# Substitutions in a nanobody against amidophosphoribosyltransferase

A loop phenylalanine is the landmark of this site on amidophosphoribosyltransferase from Rhodobacterales, with hydrophobic strands and polar loops nearby. The binder is a 120-residue nanobody. Every structure and binding outcome here is a computational prediction, not a measurement.

Target sequence: MSATNPTTAQAATQTYQAPLRPMSLIGIFKGGDADRILMRNRGGDIVALVEGEPNDGLTLTEAGEGWAMVMEGATIHRLVIG

Starting nanobody: QVQLVETGGGLVQAGGSLRLSCAASGNLSSFYLVGWFRQAPGKQRELVAAIFRDGPTNYADSVKGRFTISRDNTKGSVYLQMNSLKPEDTAVYYCAASSYGTSFSGLDYWGRGTQVTVSS

Backbone model:
């Protein structure tokens, strides 16, 4: 008989990549020379973005009350707190 | 290796006040961003307040007007003054810090937390 099947469950596990909100807005900092935000990225890490300064392929382009516009490549995301 | 230590937690009656402190094995004034987060049982960790080295601050809506984050650059400490405490503020409070705001990880250092319990 063949050896134990090594990966069938693990192949199914590969299809469980996280489809939930991978990016979420945590906080907005106004009052300085540039707007800044704190957000959770797709990997679950908390990162800070300063308006116009790329970080991890993301750029904060605009922030308002409770929302931020974050550019990722050619895509612009509108993130809201919560 | 930087270690963050939170102090000032404890048991307090509703309407009371506590002051949390965050200190590092080095001086916290060198960190670009310092924040307070909290986690109640069964809930996700949430931002409470944060302060950048150059002054900007942010607060969760649930604590605005009651909590104040501040930095003492002479002592190298960051504080969270918590006033008008409610039972809903019961949680473990964590200090977190970032050495630079453009890094991928953002907040690289976390403390072990201090319990805050607000009794009604």
């Amino acid at each position: 008989m063949s050896a134990t099947n090594p990966t069938t469950a693990q192949a199914a596990t590969q299809t469980y990549q996280a489809p939930l909100r991978p990016m979420s807005l945590i906080g907005i900092f106004k009052g300085g020379d540039a707007d800044r935000i704190l957000m959770r990225n797709r990997g679950g890490d908390i990162v800070a973005l300063v308006e116009g300064e790329p970080n991890d392929g993301l750029t904060l382009t605009e922030a308002g009350e409770g929302w931020a516009m974050v550019m990722e490549g050619a895509t612009i995301h509108r993130l809201v707190i919560g | 290796q930087v270690q963050l230590v939170e102090t000032g937690g404890g048991l307090v009656q509703a309407g009371g006040s506590l002051r949390l402190s965050c200190a590092a094995s080095g001086n916290l004034s060198s960190f670009y961003l310092v924040g307070w987060f909290r986690q109640a049982p069964g809930k996700q960790r949430e931002l409470v307040a944060a302060i950048f080295r150059d002054g900007p601050t942010n607060y969760a809506d649930s604590v605005k007007g009651r909590f104040t984050i501040s930095r003492d650059n002479t002592k190298g400490s960051v504080y969270l003054q918590m006033n008008s405490l409610k039972p809903e503020d019961t949680a473990v409070y964590y200090c977190a810090a970032s050495s630079y705001g453009t890094s991928f990880s953002g907040l690289d250092y976390w403390g072990r937390g201090t319990q805050v319990t607000v009794s009604s």

Numbering runs sequentially along each chain and follows no antibody scheme. Each candidate is built on the parent, the best design so far, and compared with it. All substitutions are in the binder.

## G101N/L107A

In CDR3, Gly101 has no steady target contact, while Leu107 rests against target Ile46. G101N/L107A is predicted to impair binding. The candidate cannot be placed reliably on the target and is dropped. Shortening the leucine may cost hydrophobic contact, but the two effects cannot be separated.

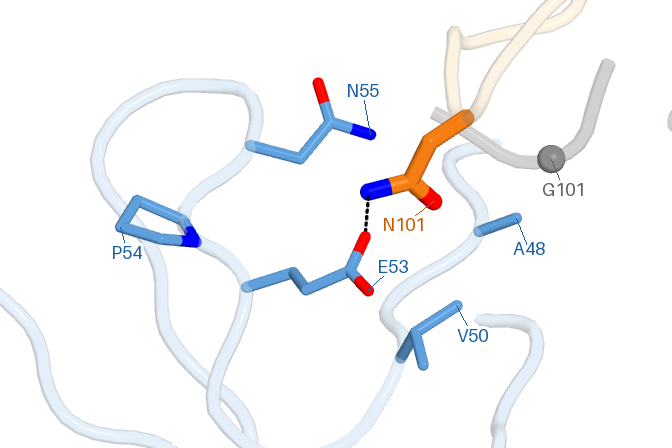
G101N near target Ala48, Val50, Glu53, Pro54 and Asn55, with the old side chain gray, the new one orange and target residues blue. In every panel, a dashed line is a polar contact in that particular model; some don't hold up in repeat predictions, and the text doesn't count them.

## Y32W

Tyr32 in CDR1 only grazes target Arg36. Y32W is expected to be beneficial for binding relative to the parent, and is kept. Trp32 lies against target Ala48 and Val50, and binder Ser105 gains a backbone hydrogen bond with Ala48. The larger ring plausibly covers this hydrophobic strand better.

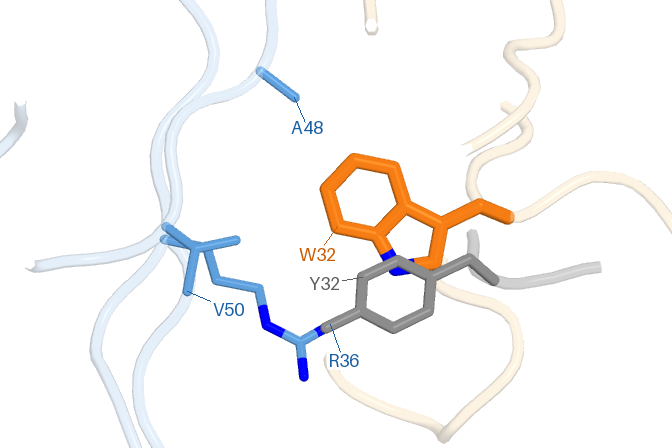
Y32W with target Arg36, Ala48 and Val50.

## N58A/F104Q

Asn58 in CDR2 touches target Gly27, Ile28 and Phe29 and hydrogen-bonds to the Ile28 backbone. Phe104 in CDR3 contacts target Val47 and Asp56. The variant's predicted grip is tighter than before, and both substitutions carry forward.

Ala58 touches only Phe29, Gln104 makes a backbone hydrogen bond to target Asn55, and binder Ser105 loses its bond to Ala48. Glutamine may suit the polar loop better, but neither substitution can be credited alone.

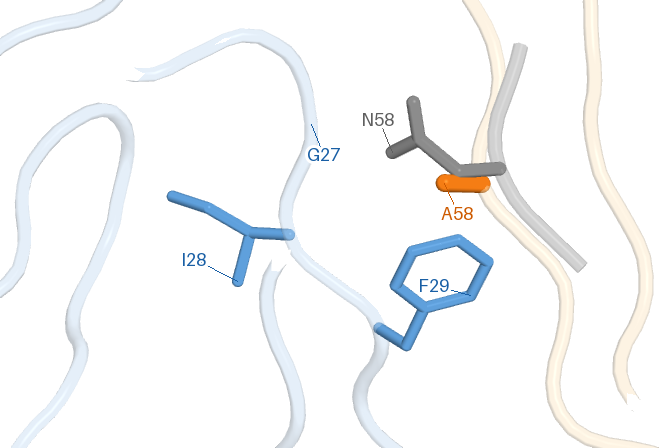
N58A with target Gly27, Ile28 and Phe29.

## F52E

Phe52 in CDR2 sits against target Phe29 and Arg36. Once F52E is introduced, the modelled interaction weakens sharply, so the parent stays. No dependable bound arrangement emerges. Glutamate could in principle pair with arginine, but it probably cannot replace a ring that offers both neighbours a flat, nonpolar surface.

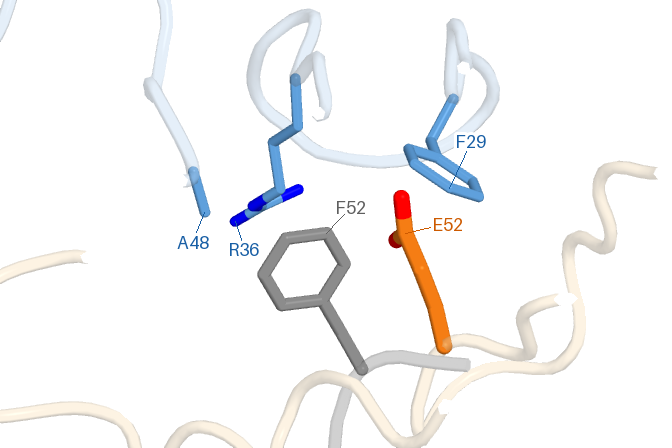
F52E with target Phe29, Arg36 and Ala48.

## I51T

Ile51 in CDR2 brushes target Phe29. Predicted binding after I51T is on par with that of the parent, which is retained. Thr51 is equally peripheral, and binder Leu33 loses contact with Phe29 at no evident cost.

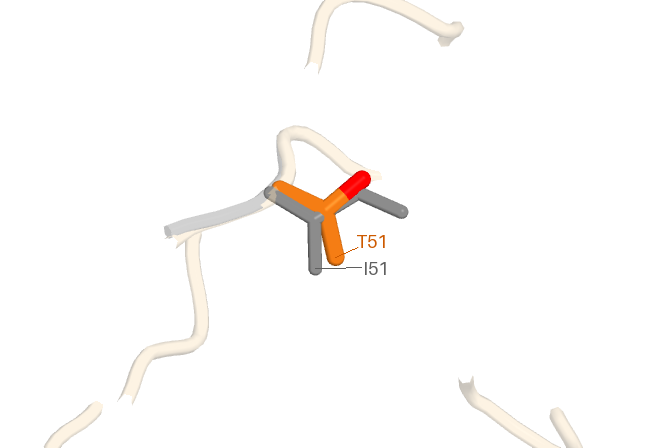
I51T, with no target residue close enough to be drawn.

## A58D/Q104Y

Ala58 touches target Phe29, and Gln104 makes a backbone hydrogen bond to target Asn55. A58D/Q104Y is predicted to impair binding severely and is discarded.

Asp58 recovers the contacts of the original asparagine, including the Ile28 hydrogen bond, and Tyr104 leans on target Asp56. However, binder Trp32 loses target Val50 and binder Leu33 loses Phe29. The pair resembles the earlier Asn58/Phe104 combination, which also fared less well than Ala58/Gln104, though the responsible position is unresolved.

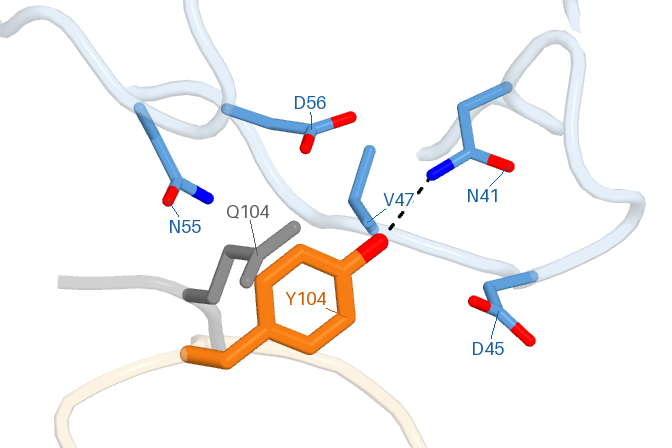
Q104Y with target Asn41, Asp45, Val47, Asn55 and Asp56.

## A58V/G106P

Ala58 contacts target Phe29, while Gly106 in CDR3 skims target Ile46 and Val47. A58V/G106P is expected to be highly detrimental to binding and is not kept. Its placement on the target is uncertain. Valine may crowd Phe29, or proline, which is rigid and lacks a backbone NH, may distort CDR3 beside the strand.

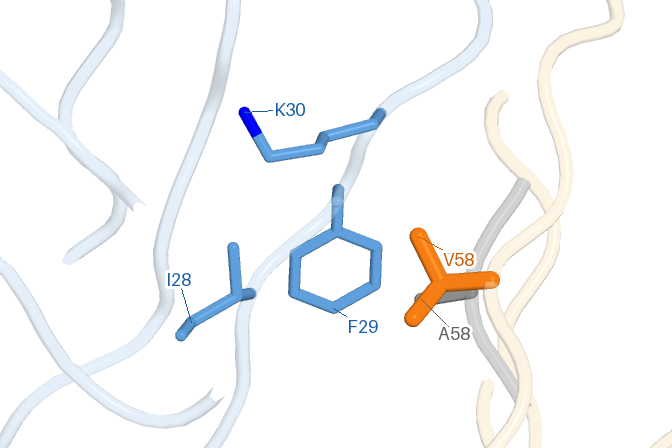
A58V with target Ile28, Phe29 and Lys30.

## F52H/T57E

Phe52 meets target Phe29 and Arg36, and Thr57 in CDR2 lightly touches target Ile28, Phe29 and Lys30. The variant's computed grip is far looser than before, and the parent stands. No convincing complex forms in the model. Histidine's smaller, more polar ring may be a poor replacement, although Glu57 could share the blame.

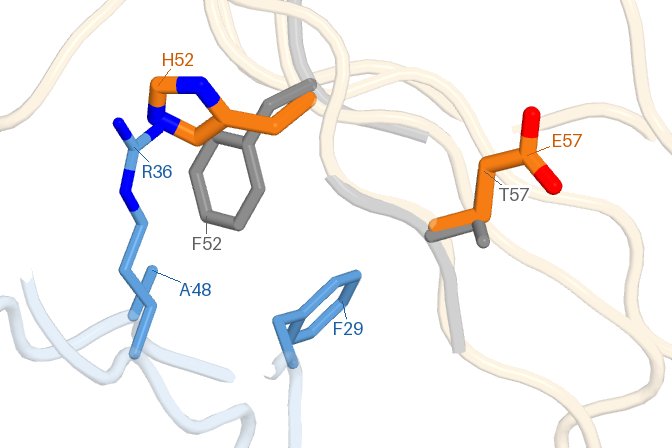
F52H/T57E laid onto the parent's pose, with target Phe29, Arg36 and Ala48.

## T57M

Thr57 lies at the fringe of target Ile28, Phe29 and Lys30. With T57M, the predicted interaction persists essentially unaltered, so threonine stays. Met57 makes the same faint contacts, suggesting that its extra length finds nothing to fill.

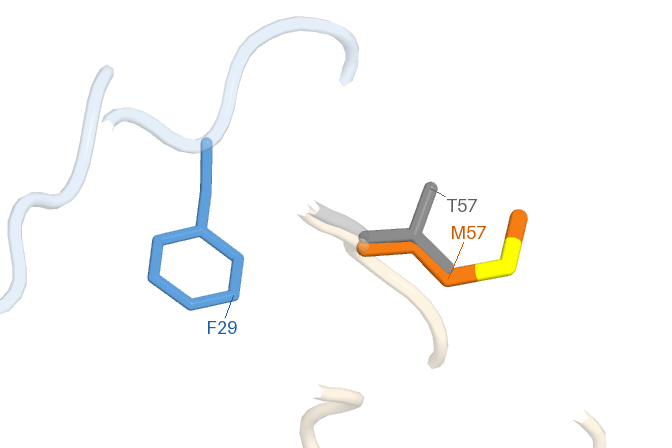
T57M with target Phe29.

## S103N

Ser103 in CDR3 grazes target Asn55. Expected binding after S103N is about level with the parent's, and the substitution is not adopted. Asn103 also only grazes Asn55, so either small polar residue seems acceptable.

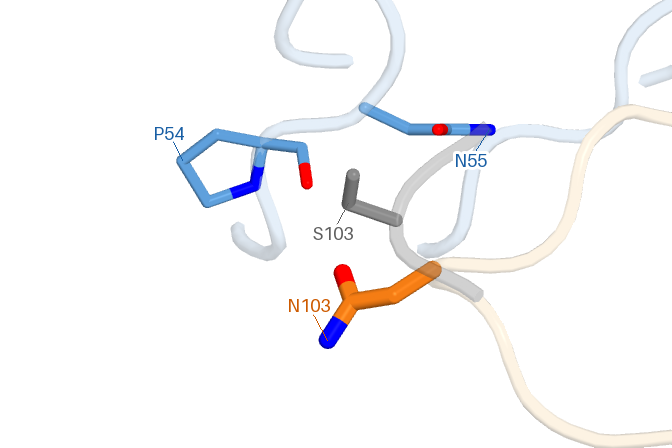
S103N with target Pro54 and Asn55.

## L33R

Leu33 in CDR1 nestles against target Phe29 and Leu38. L33R is predicted to impair binding greatly and is rejected. The model finds no trustworthy placement, plausibly because a long, charged side chain is costly to bury between hydrophobic residues.

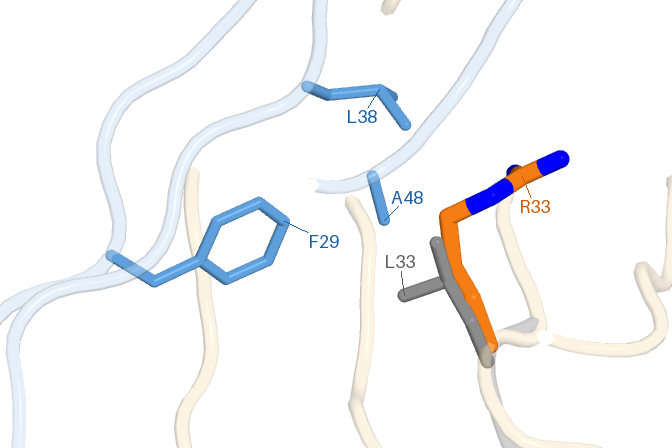
L33R laid onto the parent's pose, with target Phe29, Leu38 and Ala48.

## G106S

Gly106 makes glancing contact with target Ile46 and Val47. G106S is expected to be beneficial for binding, and this candidate becomes the parent. Ser106 touches them just as lightly, but binder Leu107 now reaches target Leu38. Serine may steady the loop while retaining the backbone NH that proline lacks.

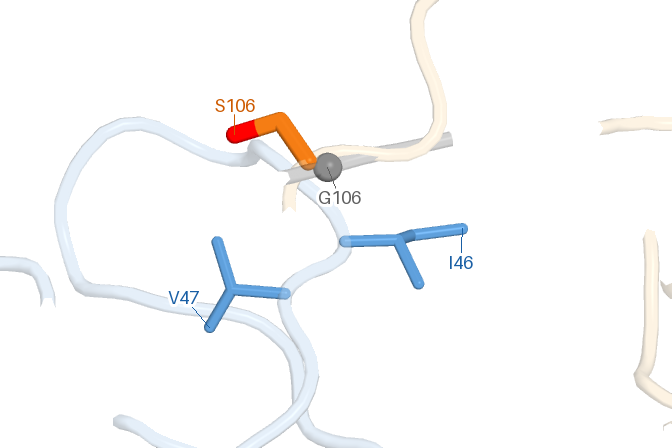
G106S with target Ile46 and Val47.

## F52D/T102L

Phe52 rests on target Phe29 and Arg36, while Thr102 in CDR3 has no steady contact in this parent. The variant's predicted grip is much looser than before, and it is set aside. No reliable pose is found. Losing the ring is a likely cause, as with F52E, but Leu102 is not tested alone.

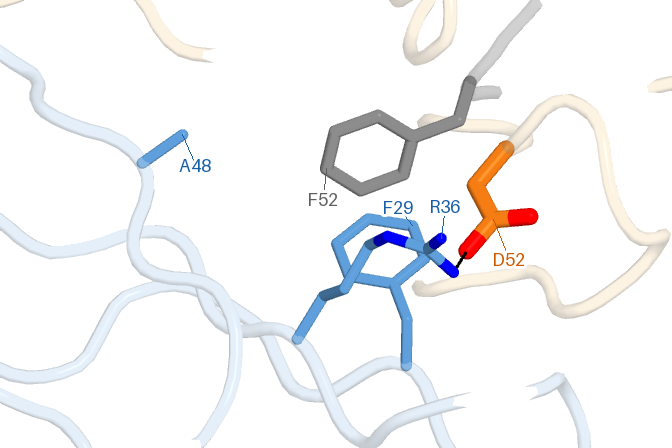
F52D with target Phe29, Arg36 and Ala48.

## F52L

The Phe52 ring again starts against target Phe29 and Arg36. Once F52L is introduced, the modelled interaction weakens drastically, so phenylalanine remains. This candidate also lacks a credible bound arrangement. Hydrophobicity alone appears insufficient, which points to the ring's size and flat shape.

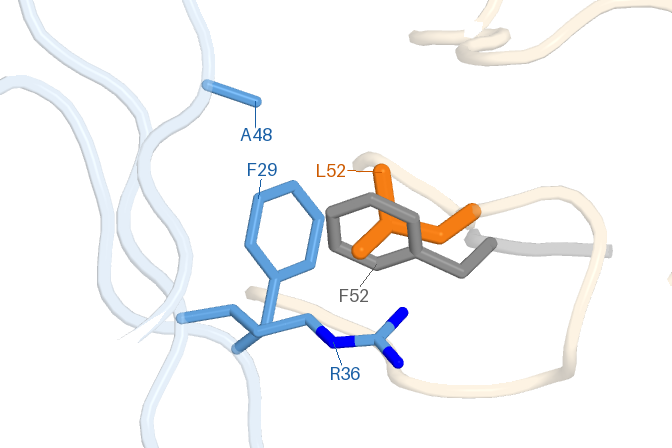
F52L with target Phe29, Arg36 and Ala48.

## G101P/T102R

Neither Gly101 nor Thr102 holds a steady target contact. Predicted binding after G101P/T102R is better than the parent's, and both carry forward. Arg102 forms a salt bridge with target Glu53, while Pro101 makes no lasting contact. The charge pair is an attractive explanation, though proline may also help by stiffening CDR3.

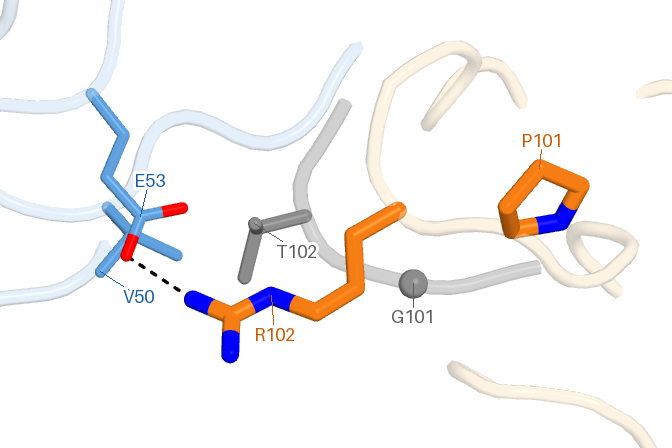
G101P/T102R with target Val50 and Glu53.

## Y100R

Tyr100 in CDR3 has no persistent contact with the target. Y100R is predicted to improve binding and is kept. Arg100 has no persistent contact either, so its own interactions do not explain the gain.

Elsewhere, binder Pro56 gains contact with target Phe29, and binder Arg102 settles against target Val50 while approaching the like-charged target Arg36. The effect may be an indirect shift in how the loops sit.

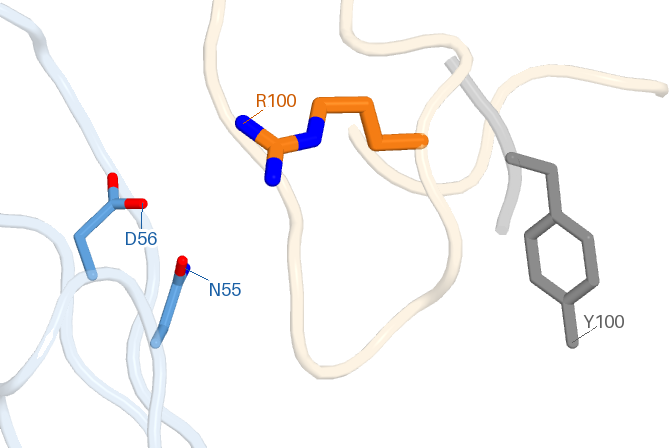
Y100R with target Asn55 and Asp56.

## R102K

Arg102 lies on target Val50 and pairs with target Glu53, close to target Arg36. R102K is expected to be detrimental to binding, so arginine stays. Lys102 loses the salt bridge and the Val50 contact but remains near Arg36, and binder Gln104 loses a hydrogen bond to the backbone of target Pro54. Positive charge alone seems inadequate without arginine's reach and broad guanidinium group.

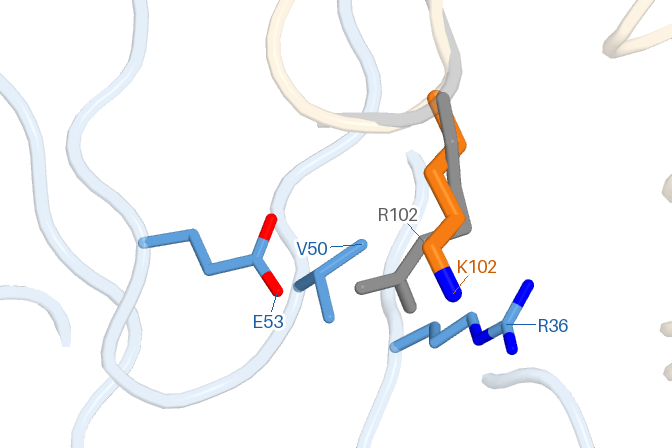
R102K with target Arg36, Val50 and Glu53.

## The resulting design

The best design overall carries Y32W/N58A/Y100R/G101P/T102R/F104Q/G106S. It is predicted to bind far better than the starting nanobody, with a confidently modelled interface.

Final nanobody: QVQLVETGGGLVQAGGSLRLSCAASGNLSSFWLVGWFRQAPGKQRELVAAIFRDGPTAYADSVKGRFTISRDNTKGSVYLQMNSLKPEDTAVYYCAASSRPRSQSSLDYWGRGTQVTVSS

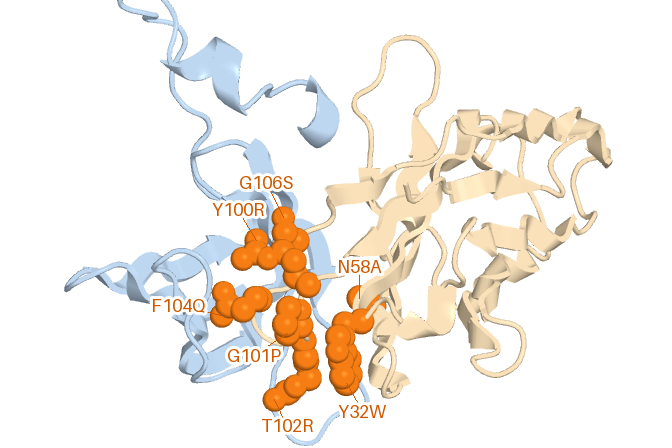
The final complex, with the target pale blue, the binder pale orange and side chains that differ from the start as orange spheres.

## What this target wants

The predictions favor a nonpolar cradle for target Phe29, formed by binder Leu33, Ala50, Phe52, Pro56 and Ala58. Phe52 also meets target Arg36, which pairs with binder Asp54. In the framework, hydrophobic Phe37 and Trp110 cover target Ile46, and Leu47 covers target Ile26 and Leu38.

In CDR3, they favor Ser105 and Leu107 making backbone hydrogen bonds to target Ala48 and Ile46, with a small serine at 106. Arg102 and the polar Ser103 and Gln104 engage the target loop from Glu53 to Asn55. Trp32 and Arg100 are also favored, though neither is a steady contact in the final model.

The predictions argue against replacing Phe52, putting arginine at 33 or using lysine at 102. They also disfavor the pairs G101N/L107A, A58D/Q104Y and A58V/G106P, without singling out either member. Positions 51, 57 and 103 tolerate the single substitutions tried but gain nothing from them.